Side-chain chemistry at a minibinder interface with thymidylate kinase

A surface that mixes charged side chains, exposed backbone and small nonpolar patches poses a chemical problem: a binder must compensate for the water it strips from polar groups while fitting closely against the rest. Here that surface belongs to thymidylate kinase from an unclassified member of candidate division Zixibacteria, and the binder is a helical protein of 81 residues. All structures and changes in binding are computed predictions, unconfirmed by measurement.

Target sequence: MKRGIFITLEGIDASGKTTQFKRLVNYLKRRGYDVVSFREPGGEDVSERIRKILLDNRFALTREAELFLYLASRSQLVLNRIIPFLKDKKIIVCDRFSDSTLAYQGYGRGLSLKLVKKLNDFATNRLVPDLTILIDVPLKESLKRAKDKKKDRLERSGISFYQRVRGGFLEIARKEKTRVKMVDGIGGVEKTWDKVKAVVDEFLQID

Starting binder sequence: MSASEAFQRFLDYVLSLPESEQEALVMKAFIFMDEAEYMDDGDGIDEDEVKSYFSDLGYTDEELELLLALYNQDKAEEAAQ

The two are predicted to dock like this:
């Protein structure tokens, strides 16, 4: 049976993705669509409790435990909320989904990409978004302004993780060109929104 | 000035830490920026609410001072574009 439409937004933290997510949800509602929105981890009672564990920096999570917590949150959200709303022919807009786990836990943490993909399929009952908007932002712009010594040291400490994650998103986009549409986040909120709107209008065939 | 004052303060603070702690702070900062943006109604954040929320997630007062300055500078630069 024909189901609703599943749209996701992806990008590294602090990419402006959340602002674009909020704008997209409001835009689609104003266009008369029946829209439900979520963010991961979260969007379901158990998932919200899992979110608190994942965000609490006082916990020392292993890479594997971290992965399993993201997957548990996703399974609860998908099976208890997303799938039922898709059967009810709604448009779902989700801030992060399975691509985030591949980018962060796979490319970022170094867990097996094959295993992460398989576990994502298991946790989601093989649900795949119809459209994924990847907002790619210039992490390099901030680094270009830092002195070379500070930039080099910062790259060795923590920025290299986020560089791997960004590289992971770009590789996912390269491999999934039909589903994943990349939008650069350059030029501020309004210019980024114009690009996001254009992608969604084309996908939904809005004149 | 080539870099924003808030970003430079954050960078200096990260590099002042033992190397084993630097990645954790960078991750905390990226998570903070994403979550604070979610809490932002478009009229700006309520700093007391944000501090309370992140204190419950294990952020220190010193970290929160730096991260709020970074968030506010980032939003000011975004608005100027």
């Amino acid at each position: 049976m024909k189901r609703g439409i599943f749209i996701t937004l992806e990008g590294i933290d602090a990419s402006g993705k959340t602002t674009q997510f909020k704008r997209l949800v409001n835009y689609l509602k104003r266009r008369g669509y029946d829209v439900v929105s979520f963010r991961e981890p979260g969007g379901e009672d158990v998932s919200e409790r899992i979110r608190k564990i994942l965000l609490d920096n006082r916990f020392a999570l292993t890479r594997e435990a971290e992965l399993f917590l993201y997957l548990a949150s996703r399974s609860q959200l998908v099976l208890n909320r997303i799938i039922p709303f898709l059967k009810d022919k709604k448009i779902i807009v989700c801030d992060r989904f399975s691509d985030s786990t591949l980018a962060y836990q796979g490319y970022g943490r170094g867990l097996s990409l094959k295993l992460v993909k398989k576990l994502n399929d298991f946790a989601t009952n093989r649900l795949v978004p119809d459209l994924t908007i990847l907002i790619d932002v210039p992490l390099k712009e901030s680094l270009k302004r830092a002195k070379d010594k500070k930039k080099d040291r910062l790259e060795r400490s923590g920025i290299s993780f986020y560089q791997r994650v960004r590289g992971g998103f770009l590789e996912i986009a390269r491999k999934e060109k039909t589903r994943v549409k990349m939008v650069d986040g350059i030029g501020g909120v309004e210019k980024t929104w114009d690009k996001v709107k254009a992608v969604v209008d084309e996908f939904l065939q809005i004149d | 000035m080539s870099a924003s004052e808030a970003f430079q303060r954050f960078l200096d603070y990260v590099l002042s830490l033992p190397e084993s702690e630097q990645e954790a702070l960078v991750m905390k900062a990226f998570i903070f920026m994403d979550e604070a943006e979610y809490m932002d109604d478009g009229d700006g954040i309520d700093e007391d609410e944000v501090k309370s929320y992140f204190s419950d997630l294990g952020y220190t007062d010193e970290e929160l001072e730096l991260l709020l300055a970074l968030y506010n500078q980032d939003k000011a630069e975004e608005a100027a574009q």

Mutations are always in the binder, and each variant is built on the running best, initially the starting design.

The first variant combines S4E, Q8N and M27I. In helix 1, Ser4 has no steady contact and Gln8 grazes target Lys150; in helix 2, Met27 rests on target Arg109 and Phe161. Predicted affinity goes up, and all three mutations are carried forward. Ile27 lies against target Phe161 and Tyr162, and binder Asp74 and Glu77 gain salt bridges to target Arg145. A branched hydrocarbon plausibly suits the aromatic patch, although its contribution is not isolated.

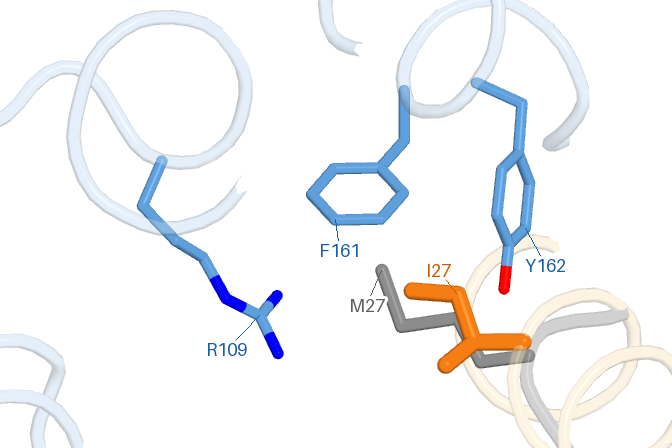
M27I beside target Arg109, Phe161 and Tyr162, with the old side chain gray, the new one orange and target residues blue. These views use one predicted model apiece and draw its polar contacts as dashes; the text counts only contacts that most of the models share.

E23N and Y38Q alter helix 2, where Glu23 meets target Gly158 and Phe161, and Tyr38 meets target Thr18, Lys22 and Arg39. After these mutations, the binder is predicted to hold the target more loosely than the running best does. Both amides form hydrogen bonds, but Asn23 misses target Phe161, and binder Glu35 loses its salt bridge to target Arg39. The new bonds apparently do not repay these losses.

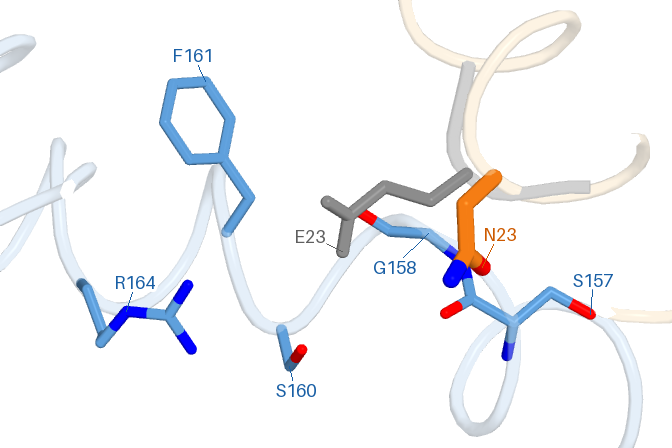
E23N with target Ser157, Gly158 and Phe161.

F30V, E35W and L57W come next. Phe30 lies against target Asp13 and Tyr162, Glu35 pairs with target Arg39 and Arg51, and Leu57 in helix 3 contacts target Leu55 through Asn57. Of the two designs, the better predicted binder is the running best, by a wide margin. The variant cannot be placed reliably, so lost charge pairing and crowding by the tryptophans are only possible explanations.

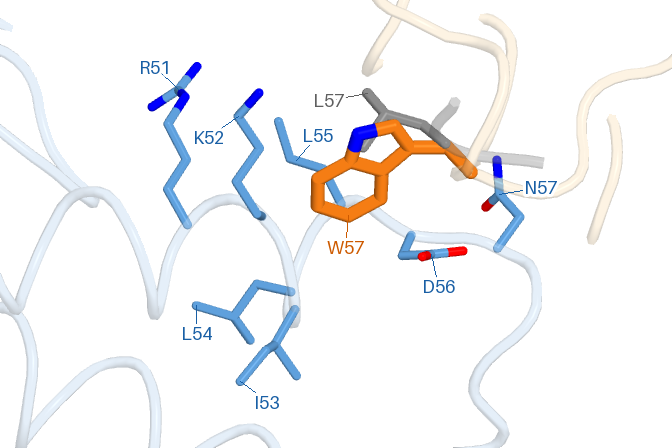
L57W, laid onto the earlier design's pose, near target Leu55, Asp56 and Asn57.

L11I and V26N change Leu11, which touches target Lys150 and Leu154, and Val26, which touches target Gly158 and Tyr162. As far as predicted binding goes, the pair is detrimental. Ile11 retains only target Leu154, and Asn26 makes only glancing contacts. Thinner packing and a polar amide beside a largely nonpolar patch may both contribute.

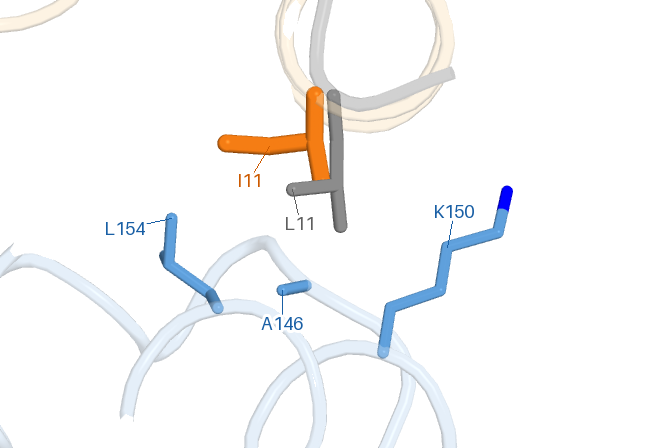
L11I with target Ala146, Lys150 and Leu154.

Another variant carries E37R, Y53F and D74N. Glu37 hydrogen-bonds to the side chain and backbone of target Thr19, Tyr53 skims target Arg51, Lys52 and Leu55, and Asp74 pairs with target Arg145. Predicted affinity falls sharply, and no dependable pose emerges. Arginine cannot accept hydrogen bonds as a carboxylate does, which makes E37R a reasonable suspect.

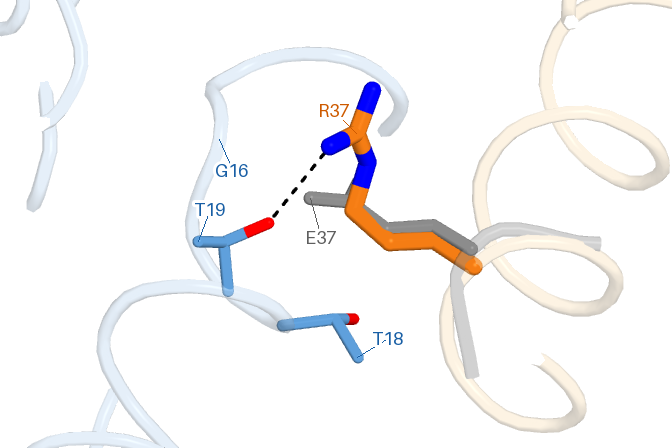
E37R with target Gly16, Thr18 and Thr19.

F30D, M33E and E77D replace the ring beside target Asp13 and Tyr162, a methionine grazing target Ala14, and a glutamate paired with target Arg145. The modelled binder now holds on more loosely than the running best does. Asp30 forms a salt bridge to target Arg96 and a hydrogen bond to target Tyr104, Glu33 stays marginal, and Asp77 loses steady contact. The polar gains may not offset the missing ring and the shorter reach of Asp77.

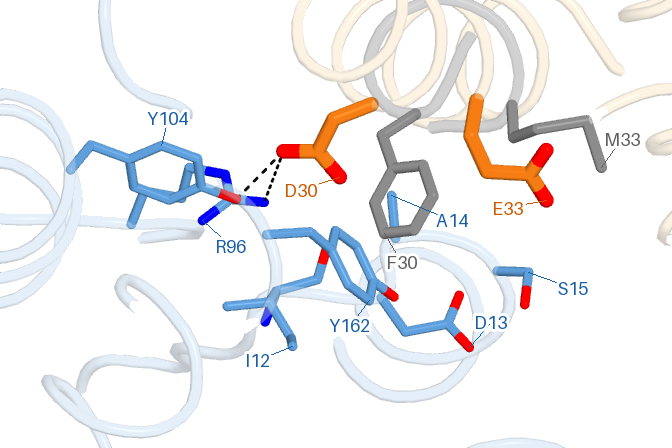
F30D and M33E with target Asp13, Ala14, Arg96, Tyr104 and Tyr162.

L11W, E23W and I31K affect Leu11 on target Lys150 and Leu154, Glu23 on target Gly158 and Phe161, and Ile31, which brushes target Asp13 and Leu55. Between this variant and the running best, the prediction favors the running best. Both tryptophans find packing partners, but binder Gln22 loses target Ser157 and binder Val26 loses target Gly158, suggesting that the large rings displace their neighbors.

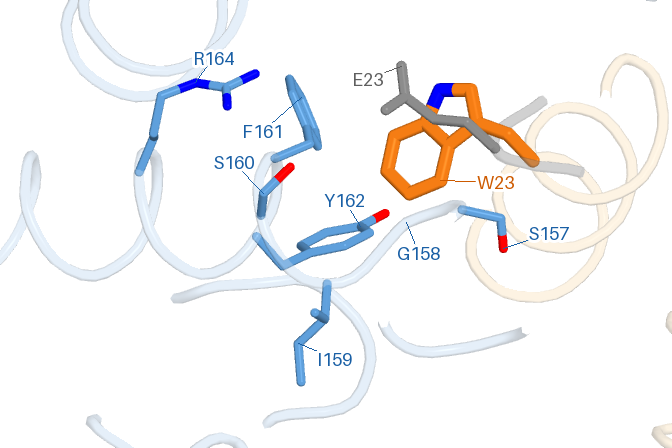
E23W with target Ser157, Gly158, Phe161 and Tyr162.

N8E, V14L and A24P involve lightly engaged positions: Asn8 skims target Arg145 through Lys147 and Lys150, Val14 grazes target Leu154, and Ala24 has no steady partner. For predicted binding, the set is roughly neutral, and it is not retained. Glu8 pairs with target Lys150 and Leu14 reaches target Ser157. These gains may be small, or offset by proline straining helix 2.

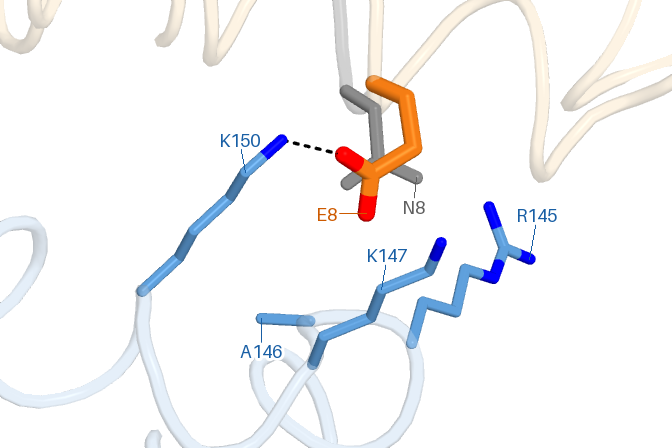
N8E with target Arg145, Ala146, Lys147 and Lys150.

F30Y, D34R and E35D cluster in helix 2. Phe30 contacts target Asp13 and Tyr162; Asp34 sits near that same aspartate while pairing with target Lys17 and Arg96; Glu35 bridges target Arg39 and Arg51. Predicted affinity drops steeply, leaving no trustworthy pose to inspect. Reversing one charge and shortening the neighboring acid probably spoils the match to this basic region.

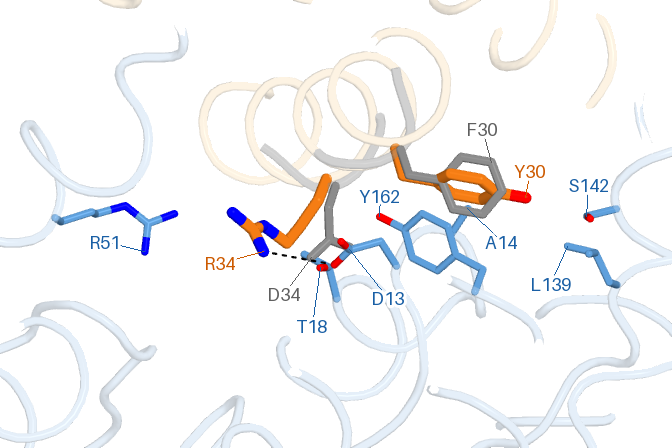
D34R and F30Y with target Asp13, Ala14, Arg51 and Tyr162.

F7W, F30Y and E35Y change Phe7, which rests on target Arg145 and Ala146, along with the ring on target Tyr162 and the arginine-paired glutamate. After these mutations, the binder is expected to grip far more loosely than the running best does. Trp7 shifts to target Lys140, Ser142 and Leu143, and Tyr30 keeps the former packing, but Tyr35 has no steady contact. Binder Asp34 also loses target Arg96, so broken salt bridges are a likely cause.

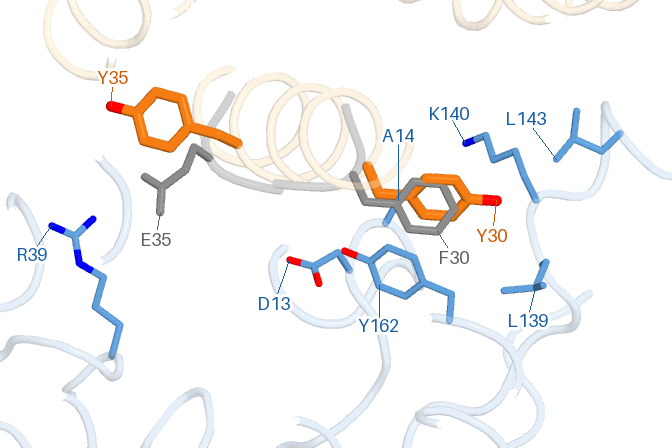
F30Y and E35Y with target Asp13, Arg39 and Tyr162.

I27Y and E37Q replace the isoleucine on target Phe161 and Tyr162 and the glutamate bonded to target Thr19. Of the two designs, the running best is the stronger predicted binder. Tyr27 hydrogen-bonds to target Glu66 and Tyr70 but leaves target Tyr162, while Gln37 loses target Thr19. Together with E37R, this suggests a preference for a carboxylate, though neither mutation is tested alone.

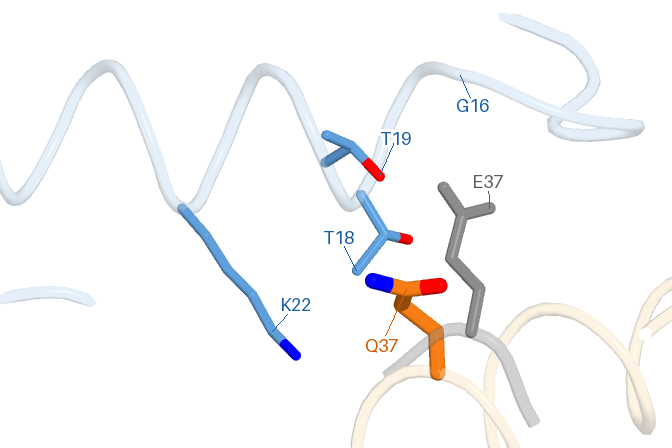
E37Q with target Gly16, Thr18, Thr19 and Lys22.

E23G and E77S remove the glutamate lying on target Gly158 and Phe161 and the one paired with target Arg145. In terms of computed binding, the combination is detrimental. Gly23 scarcely reaches the target and Ser77 has no steady partner. Both positions may need a longer side chain, and glycine may also destabilize the helix.

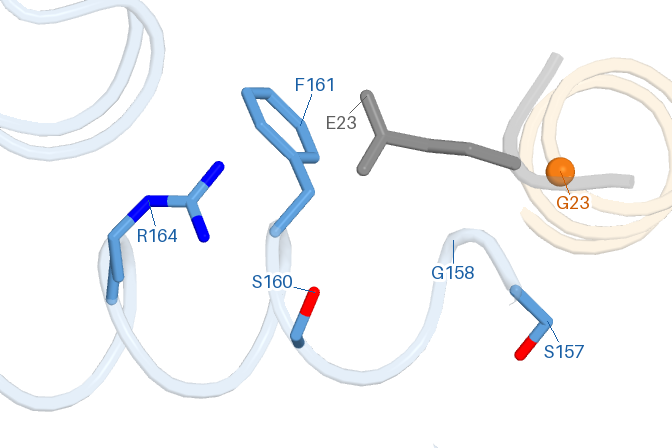
E23G with target Ser157, Gly158 and Phe161.

L11G, D56E and D74K alter the leucine on target Lys150 and Leu154, an aspartate whose backbone bonds to target Arg58, and the aspartate paired with target Arg145. Predicted affinity stays about the same, and the running best stands. Glu56 keeps the backbone bond, Gly11 loses most contact, and Lys74 has no steady partner. Binder Leu15 now reaches target Leu154, perhaps compensating. Neither Leu11 nor Asp74 appears indispensable.

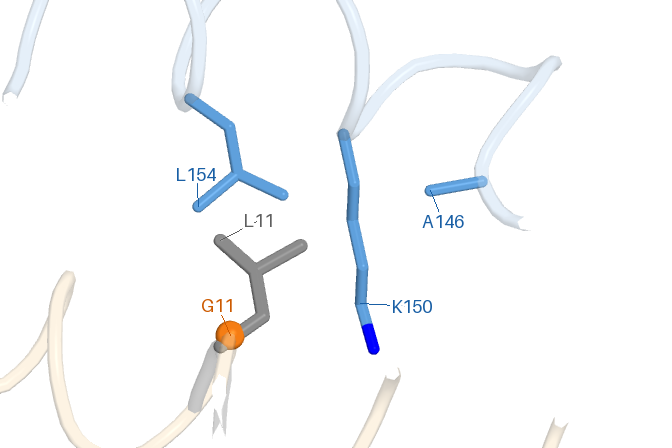
L11G with target Ala146, Lys150 and Leu154.

V14R, L57F and Q81M change Val14, near target Leu154; Leu57, on target Leu55 through Asn57; and the terminal Gln81, near target Gly188. The resulting binder is predicted to hold on less tightly than the running best. Phe57 adds target Lys52, Met81 meets target Gly187, and Arg14 stays peripheral. However, binder Leu11 loses its packing and binder Asp12 its salt bridge to target Lys150, so disturbance of helix 1 may outweigh the gains.

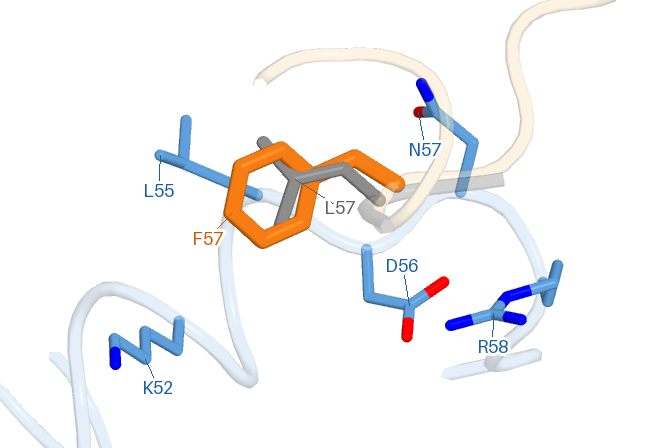
L57F with target Lys52, Leu55, Asp56 and Asn57.

L15F and D74K replace Leu15, which lies on target Lys150 and Arg153, and again the aspartate paired with target Arg145. Of the two designs, the better predicted binder is the variant, which becomes the running best. Phe15 extends the packing to target Leu154, Lys74 makes no steady contact, and binder Asn8 gains hydrogen bonds to the backbone of target Arg145 and Lys147. The ring plausibly covers more of the target's aliphatic surface, but the gain belongs to the pair.

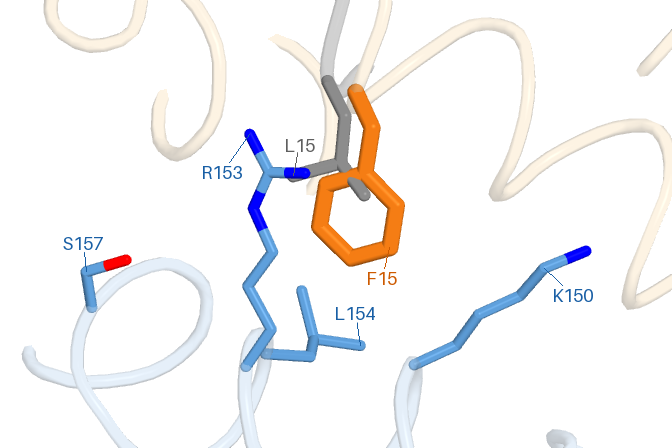
L15F with target Lys150, Arg153 and Leu154.

E35R and D40N alter the glutamate bridging target Arg39 and Arg51 and a loop aspartate whose backbone bonds to target Lys22. As far as predicted binding goes, they are strongly detrimental. Asn40 preserves the backbone bond, whereas Arg35 puts positive charge beside target Arg51. Exchanging attraction for repulsion is the likeliest explanation.

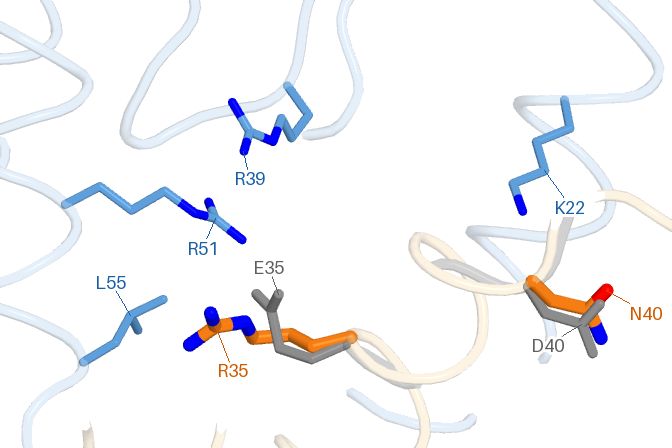
E35R and D40N with target Lys22, Arg39 and Arg51.

G58Q and E77K change a loop glycine that skirts target Asp56 through Arg58 and the helix 4 glutamate paired with target Arg145. Predicted affinity goes down. Gln58 leans on target Arg58, but binder Asp56 loses its bond to that residue, and Lys77 faces the like charge of target Arg145. Either effect could account for the decline.

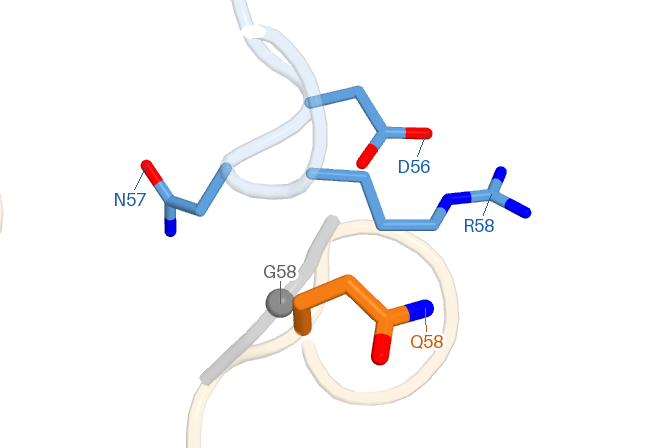
G58Q with target Asp56, Asn57 and Arg58.

F7I, Y38F and F54M replace Phe7, on target Leu143, Arg145 and Ala146; Tyr38, on target Thr18 and Arg39; and Phe54, which has no steady target contact. After these mutations, the binder is predicted to hold on more tightly than the running best does, and all three are kept. Ile7 retains target Arg145 and Ala146, Phe38 preserves the tyrosine's contacts, and Met54 stays off the interface. Binder Phe30 and Met33 gain packing on target Leu139 and Ala14, respectively, but the mutated residues' own contacts do not explain the improvement.

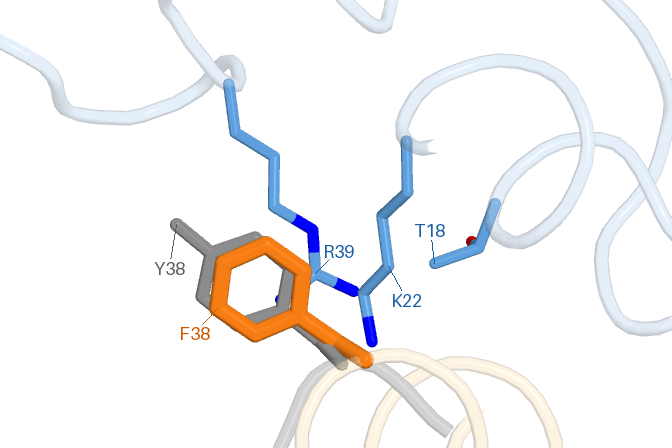
Y38F with target Thr18, Lys22 and Arg39.

This variant is the best overall, carrying S4E, F7I, Q8N, L15F, M27I, Y38F, F54M and D74K. It is predicted to bind far better than the starting design, and its interface is modelled with confidence.

Final binder sequence: MSAEEAINRFLDYVFSLPESEQEALVIKAFIFMDEAEFMDDGDGIDEDEVKSYMSDLGYTDEELELLLALYNQKKAEEAAQ

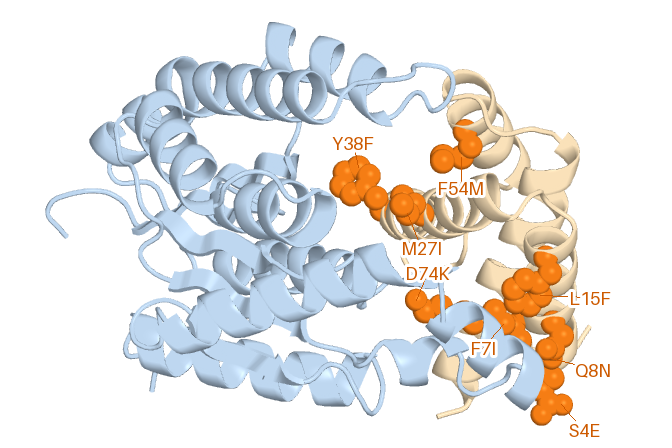
The final complex, with the target pale blue, the binder pale orange and side chains that differ from the start as orange spheres.

The predictions favor a binder whose helix 2 presents acids to the target's basic and hydrogen-bonding groups. The evidence is strongest for Glu35, opposite target Arg39 and Arg51, since every variant replacing it fares far worse. Asp34 near target Arg96, Glu37 at target Thr19, Glu23 at target Gly158 through Phe161 and, in helix 4, Glu77 at target Arg145 also appear worth keeping. Because mutations always come in groups, each of these assignments is an inference.

Around the acids, the favored packing comes from Ile27 and Phe30 at target Tyr162, Phe38 on target Thr18 and Arg39, Leu57 on target Leu55, and Ile7 and Phe15 along target Arg145 to Leu154, where binder Asn8 adds hydrogen bonds to the target backbone. Binder position 74 can give up its salt bridge. The predictions disfavor positive charge at binder positions 34, 35, 37 and 77, shortening the engaged glutamates, and adding large rings at binder positions 23, 27, 35 or 57, where fresh contacts seem a poor exchange for the existing fit.